Antibody variants against Virulence-associated protein I

A helical glutamate stands out at this site on bacterial Virulence-associated protein I, with arginines and a tyrosine from the starting antibody Fv gathered around it.

The target sequence is: MSIPAGKNEMPAIHPGEILREEYLKPMGLSAHALAKALHVSPSRINEIVREQRGITADTALRLVRYFGGDAQSWLNMQTAYDLKMAEQDKQSINIIIPLSTDARNVEL

The starting heavy and light chains are: VH: QVQLVQSGAEVKKPGSSVKVSCKASGGYSRRLRIHWVRQAPGQGLEYLGYISPYYGLFNYNEKFKGRVTITADKSTSTAYMELSSLRSEDTAVYYCARGEDDDNTLSIDYWGQGTMVTVSS VL: DVVMTQSPLSLPVTLGQPASISCRSSQSLLQSDGINLLYWFQQRPGQSPRRLIYKASERYSGVPDRFSGSGSGTDFTLKISRVEAEDVGVYYCMQARTPIFTFGQGTKLEIK

In silico complex, binder last:
């Protein structure tokens, strides 16, 4: 089950929100302490929990080593977030005419 | 009022799999986790793992890694626990459980009625 | 894994007398904010477990005042000030300090 692309009250969910609100805060674990445990820079974890940096495969593997779980789930969340944000910025996408409706189908 | 209703009792042969369902009558909240816990006859509670249905995150007790799969269907508010390669020592009551809505994902507050799984040849 | 050890495993008690159950963890359950991630559950005969105490010392709504939790770090205690017939059952402690929760072995409380 992926993170849903909700309407109205269901905004895109950054994986950093999940890390912060579902792991660090409930467990009393600071971003700095997590960075130390994962052997990564504090800035990497701080930027993730502030939702200014995404989760890479490397970070996902480290998170799973420490917390358990599945690295693909973290990457799925990141992918869903990226897609949702790109869909909200439709300017560069909306200039593309779908092949099925392109009146210029002459060179297909 | 939250109710967790589980699927019925099952009798299985060693080496097979079982899939237990758990439906929440009040639906799922965004931050909800569904926990799975089992209890062998006359024994204590043993934690299997959890899923966060909206986030799609899950985690399994290492003892069951490779044999347990926990999933959820948000549209039906139903979670599933599947245990494969069953052995006689997997005979137990399997519970699903959850915390309160919205304030403490680490607590276990409401329990399903349990599903007896008996593994015998 | 965080190992949770309860004692005693069997606790016969006379009605109206106090009962005390110990729970020890192999690791500290204390968070940096001073909160202990330890929980107590009660399982009456033939029933599913039910919540009793959260964060080591806080009673859930509907739990009688005779139940109290105490302790910090690695050592915790559940006390019943005056045991009633309805208190018969098995009591479990649980840690939530790690992503995979673990339970104590249980303490069976009986009226003698």
């Amino acid at each position: 089950m992926s993170i849903p692309a909700g309407k109205n009250e269901m905004p895109a969910i950054h994986p950093g929100e999940i890390l912060r609100e579902e792991y660090l805060k409930p467990m009393g674990l600071s971003a700095h302490a997590l960075a130390k445990a994962l052997h990564v820079s504090p800035s990497r974890i701080n930027e993730i929990v502030r939702e200014q940096r995404g989760i890479t495969a490397d970070t996902a593997l480290r998170l799973v080593r420490y917390f358990g779980g599945d690295a693909q789930s973290w990457l799925n969340m990141q992918t869903a977030y990226d897609l949702k944000m790109a869909e909200q910025d439709k300017q560069s996408i909306n200039i593309i005419i779908p092949l099925s409706t392109d009146a210029r189908n002459v060179e297909l | 009022q939250v109710q967790l209703v589980q699927s019925g009792a099952e009798v299985k042969k060693p080496g097979s799999s079982v899939k237990v369902s758990c439906k929440a009558s009040g639906g799922y909240s965004r931050r909800l986790r569904i926990h799975w816990v089992r209890q062998a006859p006359g024994q204590g509670l043993e934690y299997l793992g959890y899923i966060s249905p909206y986030y799609g995150l899950f985690n399994y007790n290492e003892k069951f890694k490779g044999r347990v799969t926990i999933t959820a269907d948000k549209s039906t508010s139903t979670a599933y626990m599947e245990l494969s390669s069953l052995r006689s020592e997997d005979t137990a009551v399997y519970y699903c459980a959850r915390g309160e809505d919205d304030d403490n994902t680490l607590s276990i507050d409401y329990w399903g009625q349990g599903t007896m799984v008996t593994v015998s040849s | 894994d965080v190992v949770m050890t309860q004692s005693p495993l069997s606790l016969p008690v006379t009605l109206g007398q106090p009962a005390s159950i110990s729970c020890r963890s192999s690791q500290s359950l204390l968070q940096s904010d001073g909160i202990n991630l330890l929980y107590w559950f009660q399982q009456r005969p033939g029933q599913s477990p039910r919540r009793l105490i959260y964060k080591a010392s806080e009673r859930y709504s509907g739990v009688p005042d005779r139940f109290s939790g105490s302790g910090s770090g690695t050592d915790f205690t559940l006390k019943i000030s005056r045991v009633e017939a309805e208190d018969v059952g098995v009591y479990y402690c649980m840690q939530a300090r790690t992503p995979i929760f673990t339970f104590g072995q249980g303490t069976k409380l009986e009226i003698k």

That glutamate is Glu22. Antibody residues are labelled heavy or light, unlabelled residues are the target's, and numbering runs sequentially along each chain. All structures and binding changes are computed predictions, not measurements. Each trial edits the parent sequence, the best design so far, and only improvements carry forward.

The first trial changes heavy leucine 57 to isoleucine and heavy asparagine 59 to tryptophan. The leucine lies against Tyr23, Ser73, Trp74 and Met77, while the asparagine hydrogen-bonds to the backbone of Phe67 and Gly69. Should the antibody carry both edits, its predicted affinity falls. No reliable pose emerges, and neither edit can be blamed alone.

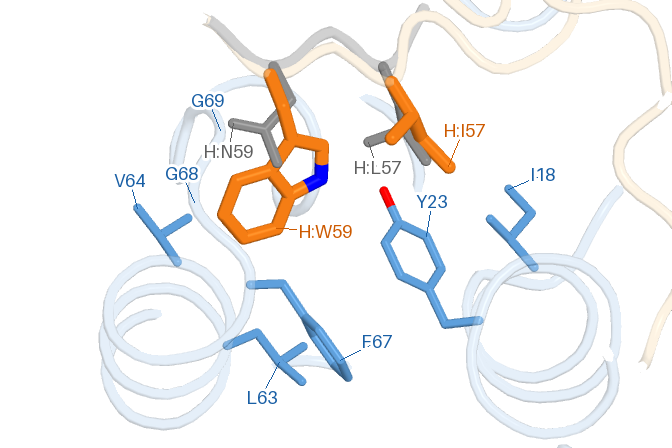
Heavy isoleucine 57 and tryptophan 59 (orange) are overlaid on the parent pose, with the old side chains in gray and target residues, including Tyr23, Phe67 and Gly69, in blue. Dashes in these pictures mark polar contacts in a single prediction; the discussion ignores those that don't recur across predictions.

Next, heavy tyrosine 55 goes to tryptophan and light glutamine 31 to phenylalanine. The tyrosine covers Ile13, Ile18 and Glu22, and the glutamine meets Met27 and Gly28. The pair is predicted to be a setback. The antibody's placement becomes uncertain, and either larger ring could be responsible.

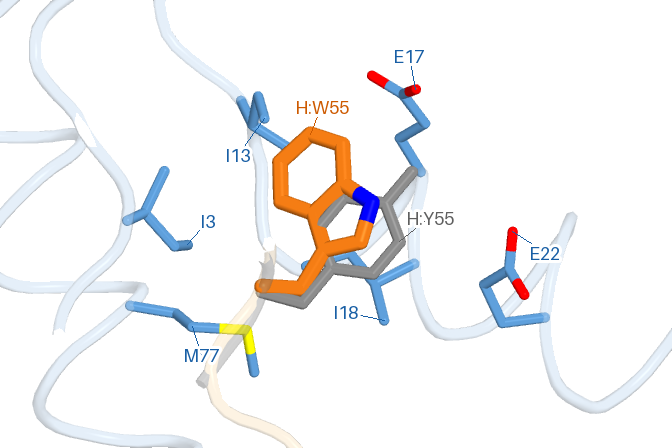
Heavy tyrosine 55 to tryptophan is overlaid on the parent pose near Ile13, Ile18 and Glu22.

Heavy asparagine 59 to tyrosine alters only the residue that grips the loop from Phe67 to Gly69. Once this edit is made, the modelled interaction is undermined. Again there is no trustworthy pose, but a small amide probably suits that backbone better than a bulky ring.

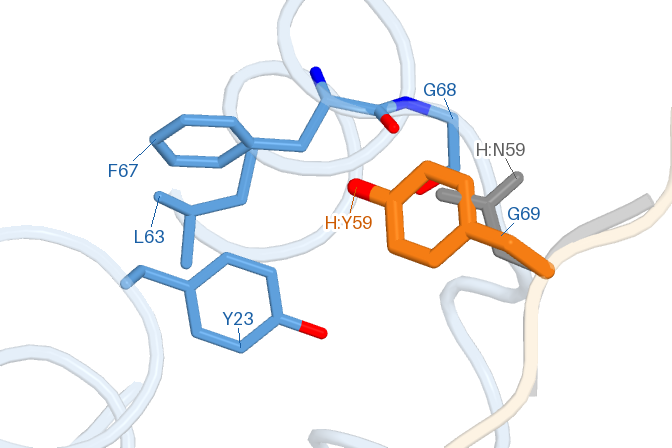
Heavy asparagine 59 to tyrosine is overlaid on the parent pose beside Phe67, Gly68 and Gly69.

Heavy aspartate 101 to threonine changes a CDR-H3 residue with no lasting target contact. The antibody bearing it is predicted to stick better than the parent sequence, so the edit is kept. Threonine touches and hydrogen-bonds to Glu22, although heavy Leu57 loses Trp74. Replacing a negative charge with a hydroxyl beside a glutamate plausibly relieves repulsion too.

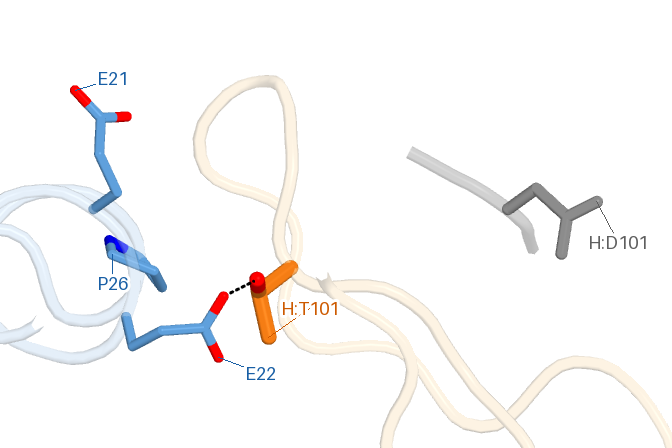
Heavy aspartate 101 to threonine appears with Glu21, Glu22 and Pro26, the old antibody overlaid on the new pose.

Light arginine 97 to tryptophan replaces a CDR-L3 residue that now only grazes Met27. The computed verdict is a large loss. The complex has no dependable pose, and so faint an original contact does not explain the size of the drop.

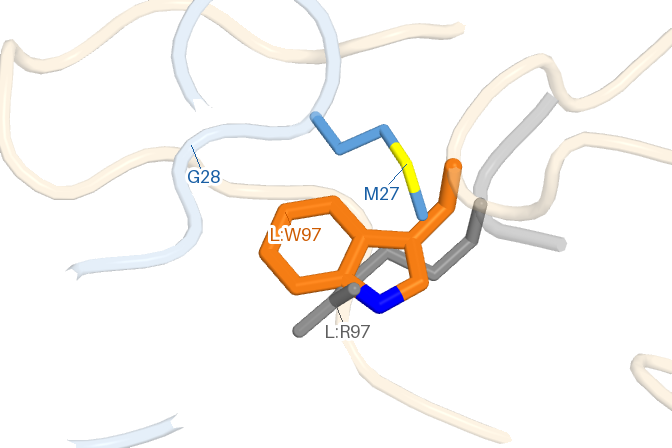
Light arginine 97 to tryptophan is shown with Met27 and Gly28.

Heavy serine 52 to methionine lengthens a CDR-H2 side chain that has no consistent partner on the target. Should the antibody carry it, affinity is expected to rise, and it joins the parent sequence. Methionine reaches Glu22, perhaps filling a gap. Heavy Leu57 regains Trp74, while heavy Tyr55 gives up a hydrogen bond to Glu17.

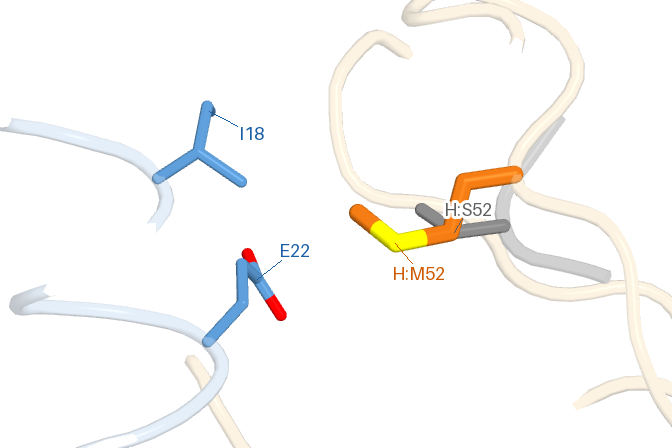
Heavy serine 52 to methionine is shown with Ile18 and Glu22.

Heavy arginine 31 to tyrosine replaces a CDR-H1 residue that forms salt bridges with Glu21 and Glu22 and bonds to the Glu21 backbone. The prediction makes this a likely setback. Tyrosine hydrogen-bonds to Glu17 instead, and heavy Tyr55 picks up Met77, but these apparently cannot replace a positive charge on an acidic helix.

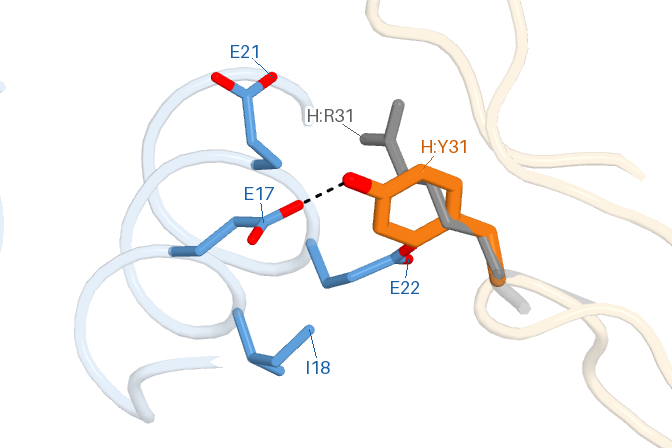
Heavy arginine 31 to tyrosine appears beside Glu17, Glu21 and Glu22.

Heavy tyrosine 54 to glycine comes with heavy glycine 56 to asparagine. The tyrosine leans on Met10, and the glycine's backbone bonds to Ser73. Once both are made, the modelled interaction is about preserved. The Met10 contact disappears and heavy Arg31 stops pressing on Glu22, but the Ser73 bond survives, presumably because it needs only backbone.

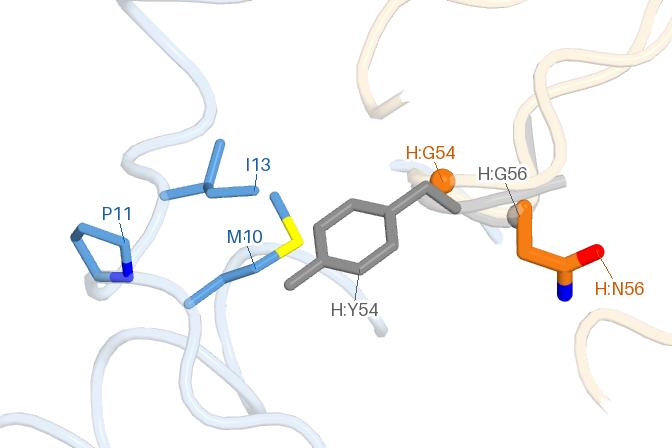
Heavy tyrosine 54 to glycine and glycine 56 to asparagine appear with Met10, Pro11 and Ile13.

Heavy leucine 57 to methionine is paired with light glutamine 31 to arginine. Here the leucine touches Ser73, Trp74 and Met77, and the glutamine Gly28. The antibody bearing both is predicted to stick far better, and becomes the parent sequence. Methionine trades Met77 for Ile18, heavy Tyr55 takes up Met77, and heavy Arg31 loses its packing against Glu22. The new arginine lies along Met27 and Gly28 and hydrogen-bonds to the Pro26 backbone. Either side chain's longer reach could help; this trial cannot separate them.

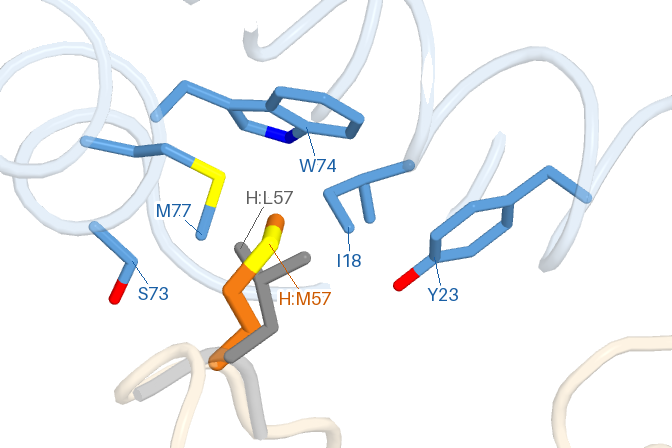
Heavy leucine 57 to methionine is shown among Ile18, Ser73, Trp74 and Met77.

Heavy tyrosine 54 to leucine swaps the ring resting on Met10 for a branched chain. The computed verdict is neutral. Leucine keeps that contact, though heavy Met57 loses Ile18, so the ring seems dispensable.

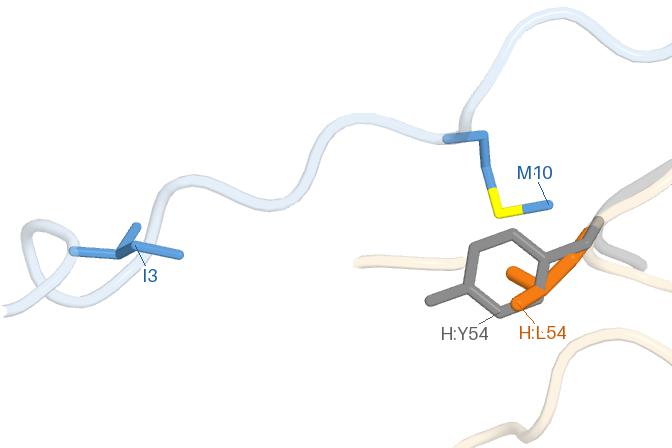
Heavy tyrosine 54 to leucine appears with Ile3 and Met10.

Heavy arginine 30 to histidine changes a residue that touches Met1 and Ile13 and forms a salt bridge with Glu17. Should the antibody carry it, predicted affinity holds about steady. Histidine finds no regular partner, and heavy Met57 slips off Ile18. The salt bridge may be too exposed to contribute much.

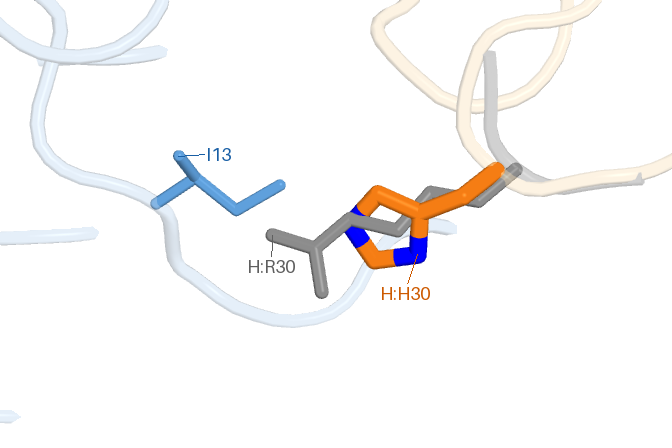
Heavy arginine 30 to histidine appears near Ile13, the old antibody overlaid on the new pose.

Heavy methionine 52 to serine restores the starting residue where methionine now contacts Glu22 and Tyr23. This is predicted to be a setback. Serine only brushes Glu22, and although heavy Arg31 settles against Glu21, the lost packing probably matters more.

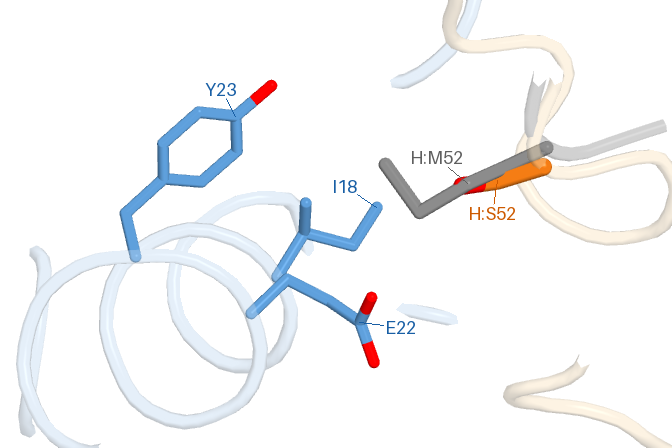
Heavy methionine 52 to serine is shown with Ile18, Glu22 and Tyr23.

Heavy methionine 52 to glycine accompanies heavy methionine 57 to leucine. The former methionine covers Glu22 and Tyr23, the latter Ile18, Ser73 and Trp74. Once both edits are made, the modelled interaction is severely undermined. Leucine keeps its position's contacts and adds Met77, but glycine holds none. Heavy Tyr55 also loses Glu22, and light Arg31 its Pro26 bond, suggesting that the disturbance spreads across the interface.

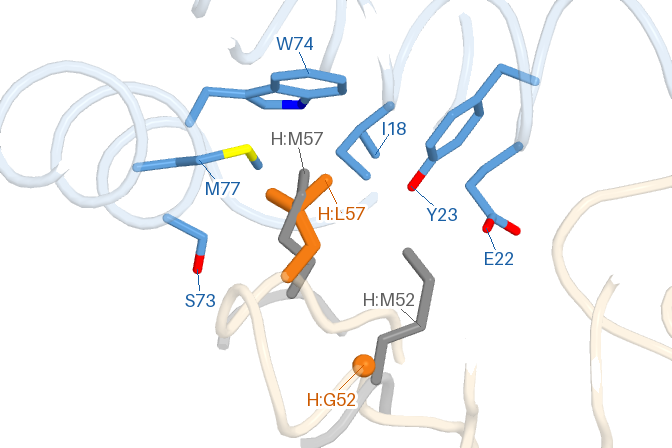
Heavy methionine 52 to glycine and methionine 57 to leucine appear with Ile18, Glu22, Tyr23 and Trp74.

Light proline 99 to isoleucine alters the CDR-L3 residue seated against Met27 and Phe67. The antibody bearing it is expected to stick about as well as the parent sequence. Isoleucine retains both and adds Tyr23, while heavy Met57 loses Ile18. Either nonpolar side chain seems adequate.

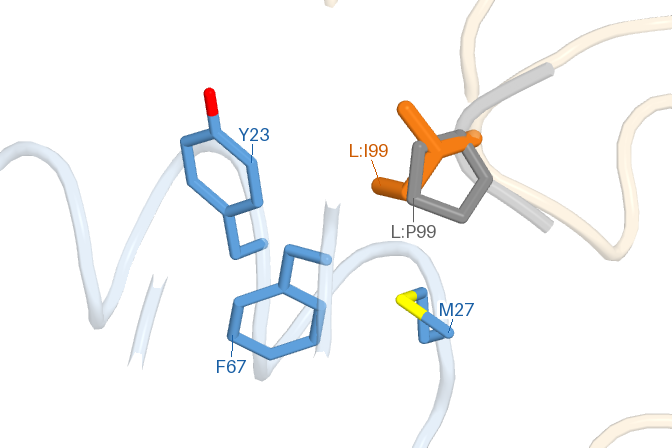
Light proline 99 to isoleucine is shown with Tyr23, Met27 and Phe67.

Heavy arginine 33 to aspartate changes a residue that engages Glu22 through a salt bridge and a hydrogen bond to its backbone. The computed verdict is a large loss. Aspartate makes no stable contact, most likely because the like charges repel. Elsewhere, heavy Met57 loses Ile18 and light Pro99 loses Phe67, while heavy Tyr54 meets Ile13 and light Arg31 presses on Pro26.

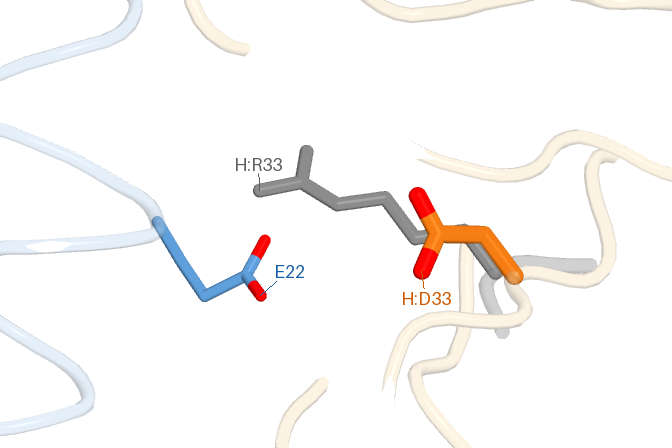
Heavy arginine 33 to aspartate is shown with Glu22.

Heavy methionine 57 to leucine now comes alone, at the position touching Ile18, Ser73 and Trp74. Should the antibody carry it, predicted affinity stays about level, so methionine remains. Leucine makes the same contacts plus Met77. By inference, light Arg31 supplies most of the earlier paired gain, and heavy Gly52 most of the paired loss.

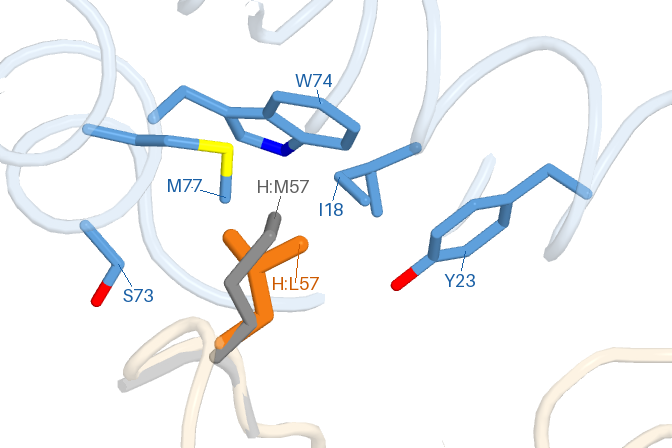
Heavy methionine 57 to leucine appears among Ile18, Ser73, Trp74 and Met77.

The best design carries heavy Met52, heavy Met57, heavy Thr101 and light Arg31. Its interface is confidently modelled, and it is predicted to bind far better than the start.

Its chains are: VH: QVQLVQSGAEVKKPGSSVKVSCKASGGYSRRLRIHWVRQAPGQGLEYLGYIMPYYGMFNYNEKFKGRVTITADKSTSTAYMELSSLRSEDTAVYYCARGETDDNTLSIDYWGQGTMVTVSS VL: DVVMTQSPLSLPVTLGQPASISCRSSQSLLRSDGINLLYWFQQRPGQSPRRLIYKASERYSGVPDRFSGSGSGTDFTLKISRVEAEDVGVYYCMQARTPIFTFGQGTKLEIK

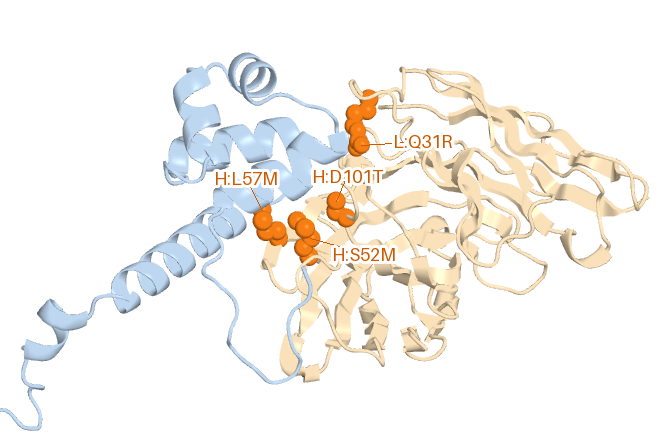
The whole complex shows the target in pale blue and the antibody in pale orange, with side chains changed from the start as orange spheres.

The predictions favor building around Glu22, with arginines at heavy 31 and 33 for charge, threonine at heavy 101 for a hydrogen bond, and methionine at heavy 52 for packing. On either side, they favor arginine at light 31 reaching the Pro26 backbone and asparagine at heavy 59 against the Phe67 loop. Leucine or methionine serves at heavy 57, and heavy 30, 54 and 56 and light 99 tolerate the edits tried. They argue against acidic residues facing Glu22, very small side chains at heavy 52, and the aromatic replacements tried at heavy 31, heavy 59 and light 97.